The target was a BON domain-containing protein from a Planctomycetales bacterium.

Target sequence: MALSTDLKNASHPGQTSSTVDDIEREVEKRLHFSQHAGLRHITYRIDGGTVVLHGRVPSYYLKQLAQVKVTCVPGVECVENRIEVAVN

Starting nanobody, numbered sequentially along the chain: QVQLQESGGGLVQAGGSLRLSCAASGRTSSIPYMGWFRQAPGKEREFVATVDLKKDTIVYADFVKGRFTLSRDNAKNMVYLQMNSLKPEDTAVYYCGAVTEDDVDFIVSDFDYWGQGTQVTVSS

Predicted structure:
């Protein structure tokens, strides 16, 4: 969406505050632009290298998928998956 | 290019077990995910399970409910699907697939490579 100095094709060594912002941007992208609409309402908090996931999804599959998508973001060390599965 | 070869399918009675294998060859070093889909007669191919080959994170479809276990042997570029407590509705052709992108939704269109499939038939 936004064109900014944060449009980066390579790593940015030495940008510690940008590292957390880069993680947040990528997490938001992977959850918001998923083909699974159920992931778009997931909320998260980033605390250092830990991402804590909250929200409700209709399947265990989507809970697992949200975790995988976030776990694979560069810089994420740990994911705490507190998403609730609401089958209906 | 990546080639995938499934094996281990067959005929088994309900309640039985099978272990499927998928051998990957070719340019496999950049493959982040491998996994299994299945296609029953008259149905669309559906997701079964995947593994992240870097972090070993596994995702299962909800219908699996602990009956199937995905595992791998990195030295042999092998992924396995141990299927226990098989039911007639598990009857399908099982396909091994591989993805070259790391941000995926594990839908059929995400997978770049497929094997030819192996038939699993579960009789009552």
């Amino acid at each position: 969406m936004a064109l900014s100095t944060d449009l980066k094709n390579a790593s940015h060594p030495g940008q510690t505050s940008s590292t957390v912002d880069d993680i947040e941007r990528e997490v938001e992208k992977r959850l918001h632009f998923s083909q699974h609409a159920g992931l778009r309402h997931i909320t998260y908090r980033i605390d250092g290298g830990t991402v804590v996931l909250h929200g409700r999804v209709p399947s265990y599959y989507l809970k697992q998928l949200a975790q995988v998508k976030v776990t694979c973001v560069p810089g994420v060390e740990c994911v705490e998956n507190r998403i609730e599965v609401a089958v209906n | 290019q990546v080639q995938l070869q499934e094996s281990g399918g067959g005929l088994v009675q309900a309640g039985g077990s099978l272990r499927l294998s998928c051998a990957a060859s070719g340019r496999t070093s950049s493959i982040p995910y491998m996994g299994w889909f299945r296609q029953a007669p008259g149905k669309e191919r559906e997701f079964v399970a995947t593994v992240d080959l870097k972090k070993d994170t596994i995702v299962y479809a909800d219908f699996v409910k602990g009956r199937f276990t995905l595992s791998r042997d990195n030295a042999k570029n092998m992924v396995y699907l141990q299927m226990n407590s098989l039911k007639p509705e598990d009857t399908a052709v099982y396909y091994c697939g591989a993805v070259t992108e790391d941000d995926v939704d594990f839908i059929v269109s995400d997978f770049d490579y497929w094997g030819q499939g192996t038939q699993v038939t579960v009789s009552s």

All structures, and all verdicts on whether a mutation helped, hurt or preserved binding, came from computation rather than measurement.

## Variant 1: V59S

V59S replaced the nanobody's Val59, a CDR2 residue that rested against Tyr61, Gln64 and Val68 of the target. Predicted affinity fell sharply, and the starting design was kept. The variant could not be placed reliably on the target. Serine is smaller and more polar than valine, so it probably covered this largely hydrophobic helical surface poorly.

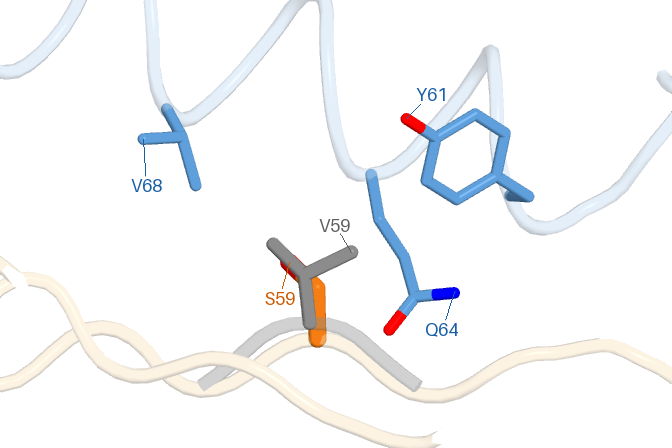
V59S laid onto the earlier design's pose, with the old side chain in gray, the new one in orange and target Tyr61, Gln64 and Val68 in blue. Here and below, any dashes link polar atoms that lie close in one sampled model; the text follows the consensus of the predictions, so the two can differ.

## Variant 2: D103N+V104I+F106P

These mutations all lay in CDR3. Asp103 had contacted target Arg30 and formed a salt bridge with target Lys69, the backbone of Val104 had hydrogen-bonded to that lysine, and Phe106 had covered target Leu65 and Val68. Predicted binding was far weaker, and the set was discarded. No dependable binding mode emerged. Proline removes the aromatic ring and constrains the backbone, making F106P a plausible cause, although this variant did not separate the mutations.

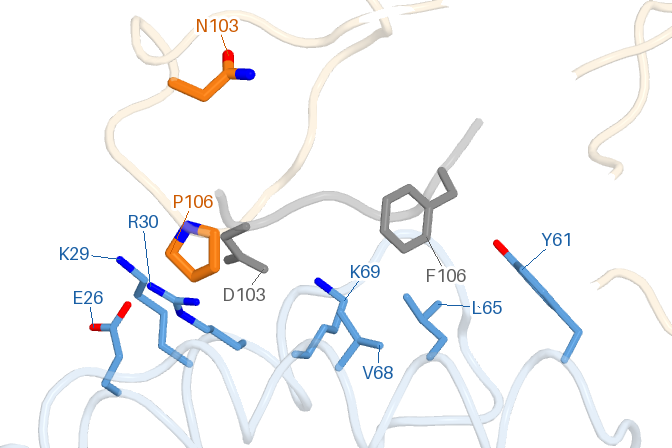
F106P and D103N laid onto the earlier design's pose, near target residues including Arg30, Leu65, Val68 and Lys69.

## Variant 3: D103N

On its own, D103N removed the charge from the aspartate that touched target Arg30 and paired with target Lys69. Predicted affinity was essentially unchanged, and the starting design remained the best design so far. Asn103 still lay against Arg30 and now hydrogen-bonded to Lys69. A neutral group of similar shape apparently sufficed, which suggested that the loss in variant 2 involved the other mutations.

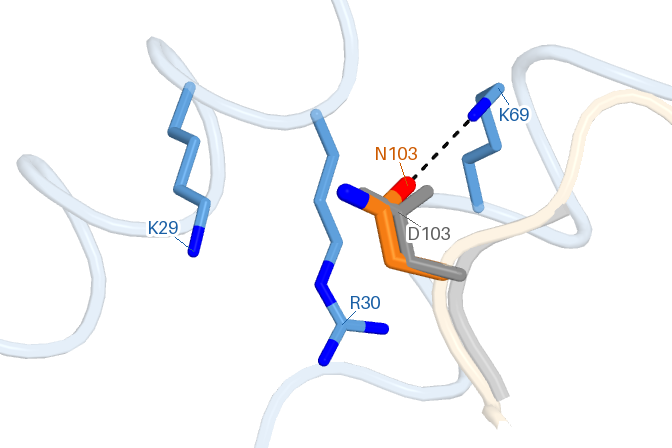
D103N beside target Lys29, Arg30 and Lys69.

## Variant 4: D102T

Asp102 in CDR3, which formed a salt bridge with target Arg30, became threonine. The mutation was predicted to leave binding about the same and was not retained. Thr102 only grazed target Arg30 and Cys72, while the nanobody's Thr57 lost contact with target Val68. The salt bridge seemed to contribute little, perhaps because water competes effectively for charged groups at a protein surface.

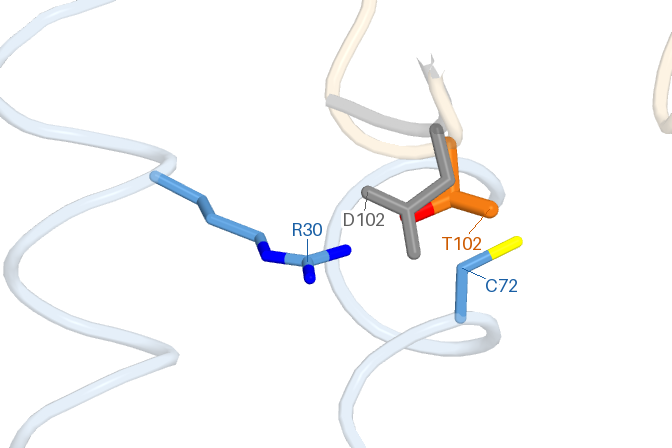
D102T with target Arg30 and Cys72.

## Variant 5: F106Y

F106Y added a hydroxyl to the CDR3 ring that lay over target Leu65 and Val68. Predicted affinity was lower, so Phe106 stayed. The modelled complex was too uncertain to assign new contacts. The hydroxyl may have crowded the site or been buried without a hydrogen-bonding partner.

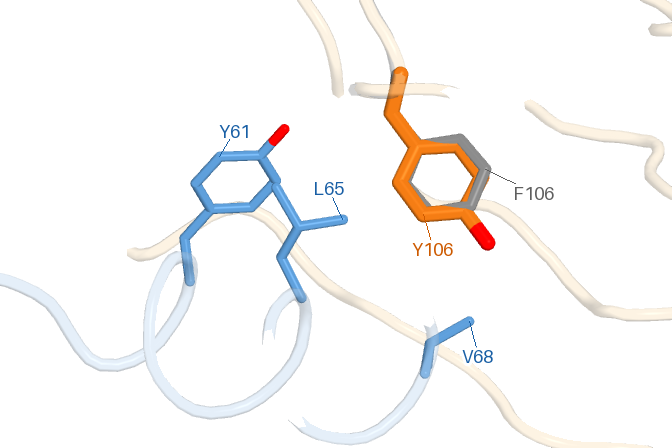
F106Y with target Tyr61, Leu65 and Val68.

## Variant 6: T57L+I58V+D103N

In CDR2, Thr57 had touched target Val68, and Ile58 had only brushed target Gln64. Their mutations were combined with replacement of Asp103, the partner of target Arg30 and Lys69. Predicted affinity rose, and this variant became the best design so far.

Leu57 reached target Thr71 as well as Val68, Val58 remained marginal to the interface, and Asn103 behaved as in variant 3. Because D103N alone had been neutral, the gain probably arose in CDR2. The wider hydrophobic reach of Leu57 was a reasonable explanation, but its effect was not separated from that of I58V.

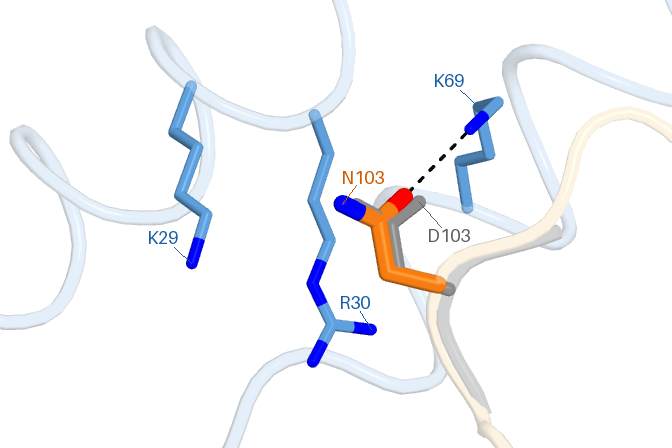
D103N, one of this variant's mutations, with target Lys29, Arg30 and Lys69.

## Variant 7: I107F

In the best design so far, Ile107 of CDR3 made only glancing contact with Gln35 and His36 in a target loop. Replacing it with phenylalanine was predicted to stabilize the complex, and the mutation was carried forward. Phe107 lay firmly against both residues. Its longer, flat side chain probably closed a gap, offering a surface suited to the planar amide of glutamine and the ring of histidine.

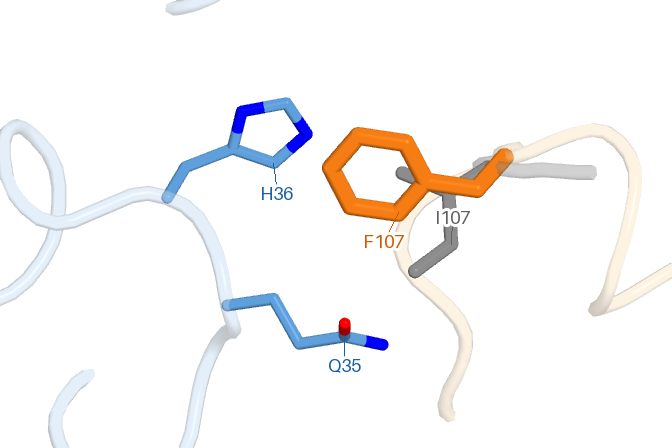
I107F with target Gln35 and His36.

## Variant 8: V59T+D102P+F106L

This set altered Val59, which contacted target Tyr61, Gln64 and Val68; Asp102, which paired with target Arg30; and Phe106, which at this stage rested on target Leu65. Predicted affinity was much lower, and none of the mutations was kept. The variant had no well-defined position on the target. Added polarity at position 59, a constrained backbone at 102 and loss of the ring at 106 could each have contributed.

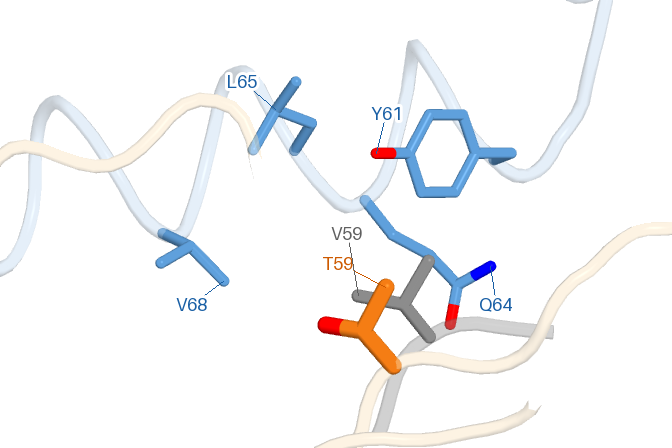
V59T, one of this variant's mutations, with target Tyr61, Gln64, Leu65 and Val68.

## Variant 9: E101D

E101D shortened Glu101, a CDR3 residue with no persistent target contact. Predicted binding held steady, and variant 7 remained the best design so far. Asp101 likewise stayed clear of the target, so a change that preserved the charge presumably had little to disturb.

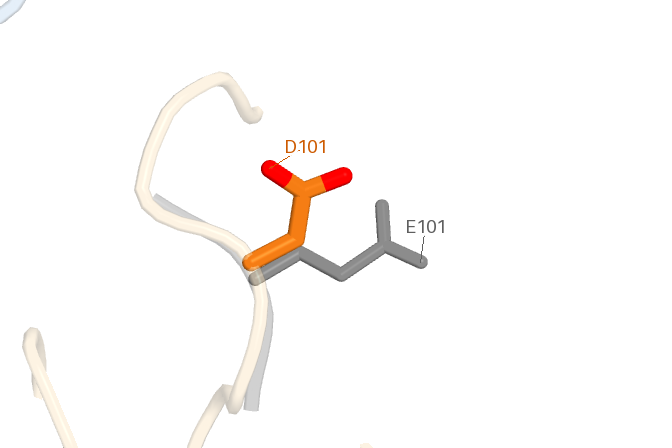
E101D, with no target residue close enough to be drawn.

## Variant 10: Y33F

Y33F removed the hydroxyl from Tyr33, the CDR1 residue that leaned on target Val68. It was predicted to diminish binding severely and was rejected. The nanobody settled in a different position, Phe33 made no lasting target contact, and the nanobody's Lys55 lost its hydrogen bond to the backbone of target Thr71. The hydroxyl may have helped organize the binding loops, but the original contact did not explain so large an effect.

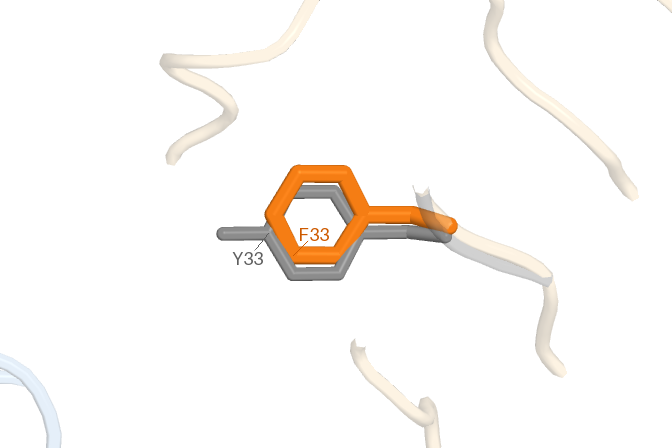
Y33F, with the old binder laid onto the new pose and no target residue close enough to be drawn.

## Variant 11: V104Y

Val104 in CDR3, which engaged target Lys69 through a backbone hydrogen bond, was enlarged to tyrosine. Predicted affinity fell, and valine was retained.

Tyr104 kept the hydrogen bond and added contacts with target Arg30, Val68, Lys69 and Cys72. However, the nanobody's Tyr33 separated from Val68, its Lys55 no longer rested against target Thr71, and its Asp102 lost the salt bridge to Arg30. The bulky ring appeared to make room for itself at its neighbors' expense.

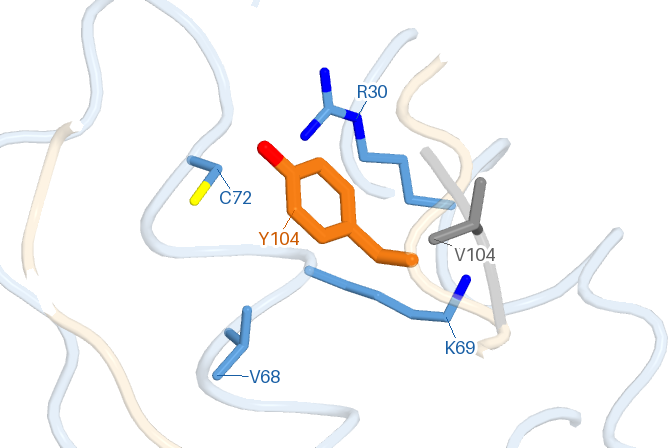
V104Y with target Arg30, Val68, Lys69 and Cys72.

## Variant 12: D52L

D52L put leucine in place of Asp52, a CDR2 residue that just reached target Cys72. Predicted binding was stronger, making this the best design so far.

Leu52 nestled against target Thr71 and Cys72. Elsewhere in the nanobody, Asp102 gained contact with Cys72 and Phe106 regained contact with target Val68, although Lys55 gave up its hydrogen bond to the Thr71 backbone. This weakly polar stretch of helix probably suited leucine better than a carboxylate, which is costly to strip of water.

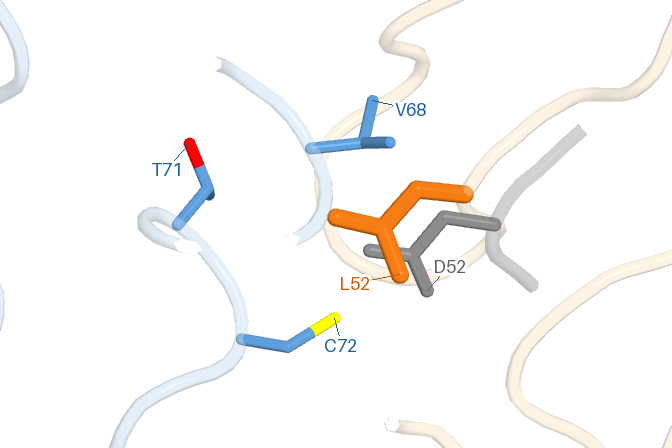
D52L with target Val68, Thr71 and Cys72.

## Variant 13: D102T

D102T was repeated in the Leu52 background, where Asp102 both paired with target Arg30 and touched target Cys72. Predicted affinity again showed no clear change, and the aspartate was left in place. Thr102 hydrogen-bonded to Arg30 and preserved the Cys72 contact. Together with variant 4, this suggested that position 102 did not require a negative charge.

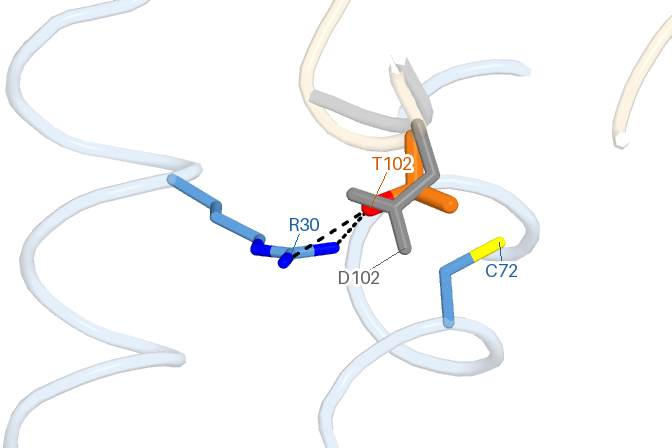
D102T in the Leu52 background, with target Arg30 and Cys72.

## Variant 14: F106N

F106N exchanged the ring covering target Leu65 and Val68 for a small polar amide. The mutation was predicted to destabilize the complex greatly and was dropped. No credible bound arrangement was found. Asparagine probably left these aliphatic side chains poorly covered, consistent with the need for a nonpolar partner inferred from F106Y.

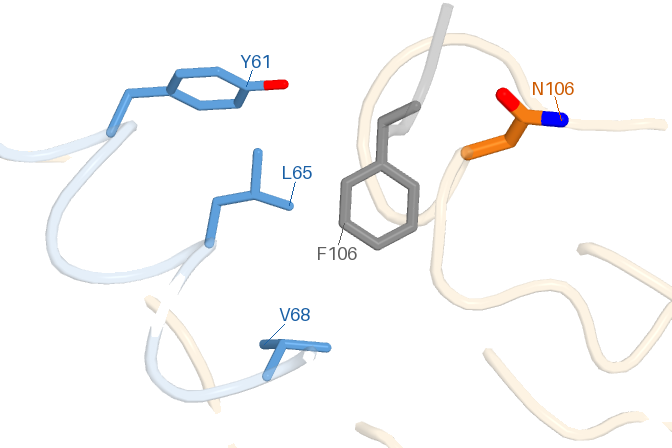
F106N with target Tyr61, Leu65 and Val68.

## Variant 15: S30I+E101D+F106N

Neither Ser30 in the nanobody's CDR1 nor Glu101 in CDR3 consistently touched the target, whereas Phe106 contacted target Leu65 and Val68. With all of them mutated, predicted binding was much weaker, and variant 12 remained the best design so far. The nanobody's placement was again uncertain. F106N alone had produced a large loss and E101D alone had been neutral, so F106N was a sufficient explanation. The effect of S30I remained unknown.

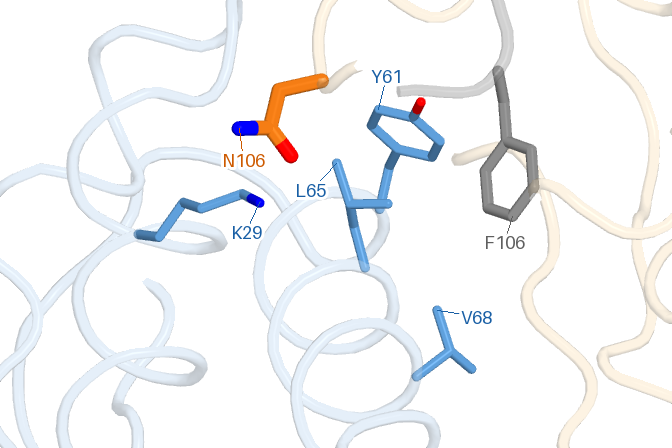
F106N laid onto the earlier design's pose, with target Lys29, Tyr61, Leu65 and Val68.

## Variant 16: D102R+N103S+F106W

These CDR3 mutations replaced Asp102, which engaged target Arg30 and Cys72; Asn103, which engaged target Arg30 and Lys69; and Phe106, which lay on target Leu65 and Val68. Predicted affinity fell steeply, and the set was not adopted.

Arg102 formed no stable target contact, and Ser103 scarcely reached Arg30 and Lys69. Trp106 kept the phenylalanine's contacts and added target Tyr61, but the nanobody's Tyr33 and Leu52 lost contact with target Cys72 and Thr71, respectively. Repulsion between Arg102 and Arg30, the shorter reach of serine and crowding by tryptophan were all possible causes.

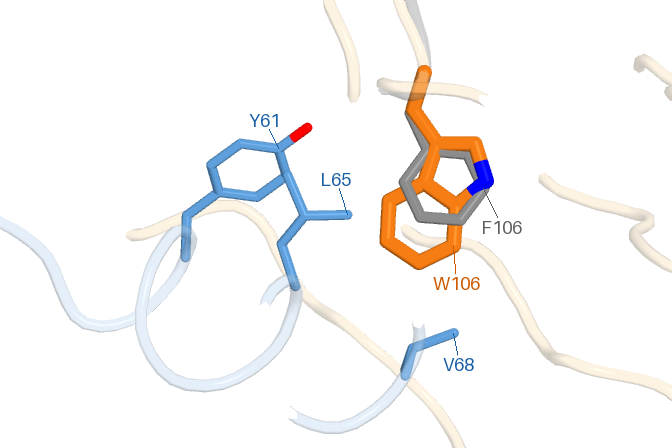
F106W, one of this variant's mutations, with target Tyr61, Leu65 and Val68.

## Variant 17: Y33R

Tyr33, which by now touched both Val68 and Cys72 of the target, became arginine. Predicted affinity was far lower, and tyrosine was kept.

The nanobody adopted a different orientation in which Arg33 did not consistently reach the target. Its Leu52 lost target Thr71 and Cys72, and its Lys55 lost Thr71. New contacts from nanobody Phe106, Phe107 and Val108 to target Gln35, Val68 and Tyr61, respectively, evidently did not compensate. Since phenylalanine had also displaced the nanobody, the tyrosine's ring and hydroxyl may have been needed together.

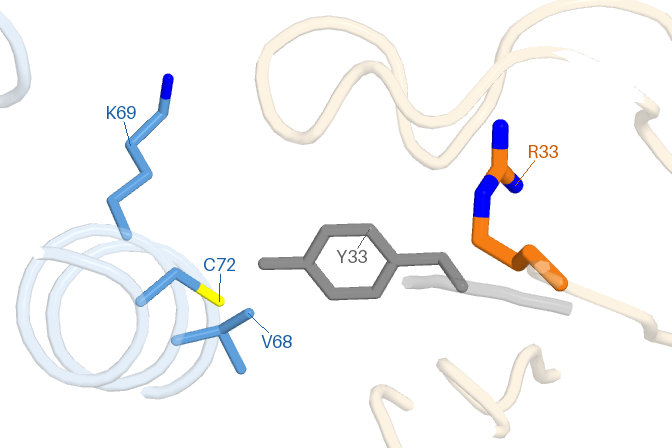
Y33R with target Val68, Lys69 and Cys72.

## Variant 18: D102T+V104I+F106N

This combination changed Asp102, the contact to target Arg30 and Cys72; Val104, whose backbone bonded to target Lys69; and Phe106, the cover for target Leu65 and Val68. It was predicted to diminish binding greatly and was discarded. The complex could not be modelled with any certainty. D102T alone had been tolerated, so the loss most likely reflected F106N, while V104I was never assessed separately.

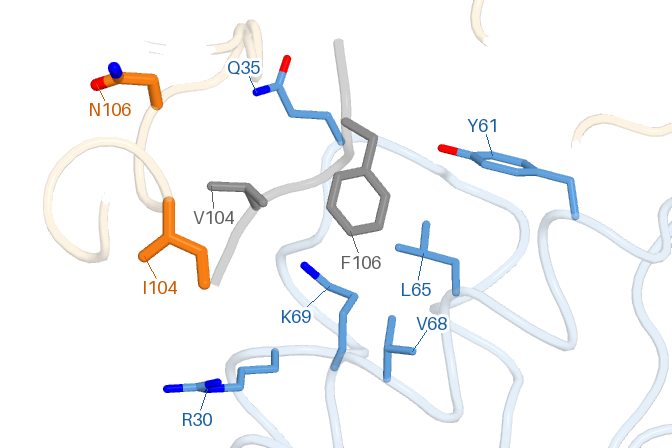
V104I and F106N laid onto the earlier design's pose, near target residues including Arg30, Leu65, Val68 and Lys69.

## The resulting design

Variant 12 was the best design overall and carried D52L+T57L+I58V+D103N+I107F. Its predicted affinity was much higher than that of the starting nanobody, and its interface was modelled with confidence.

Final sequence: QVQLQESGGGLVQAGGSLRLSCAASGRTSSIPYMGWFRQAPGKEREFVATVLLKKDLVVYADFVKGRFTLSRDNAKNMVYLQMNSLKPEDTAVYYCGAVTEDNVDFFVSDFDYWGQGTQVTVSS

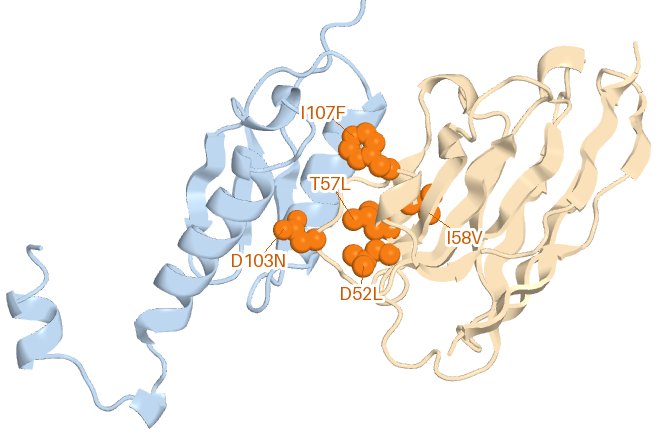
The whole final complex, with the target in pale blue, the nanobody in pale orange and side chains that differ from the start as orange spheres.

## What the predictions favored

The predictions favored close, mostly nonpolar coverage of the target helix running from Tyr61 to Cys72. Nanobody Val59, Phe106 and Tyr33 converged on target Val68, and every variant that changed any of them had lower predicted affinity. Leucine at nanobody position 52 suited target Thr71 and Cys72, and leucine at 57 probably helped alongside it. An aromatic ring at 107 suited the target's Gln35 and His36.

Polar contacts surrounded this core. Nanobody Asp105 hydrogen-bonded to the target's Ser34–His36 loop and paired with its Lys69, while framework residues Phe47, Tyr60 and Asp62 engaged the target between Ser59 and Gln64. None of these nanobody residues was mutated, so their importance was inferred from contacts alone. Facing target Arg30 and Lys69, either acidic or neutral polar side chains served at nanobody positions 102 and 103.

The predictions argued against polar replacements at nanobody positions 59 and 106, against giving up tyrosine at 33, and against a bulky ring at 104, where new contacts came at the cost of established ones.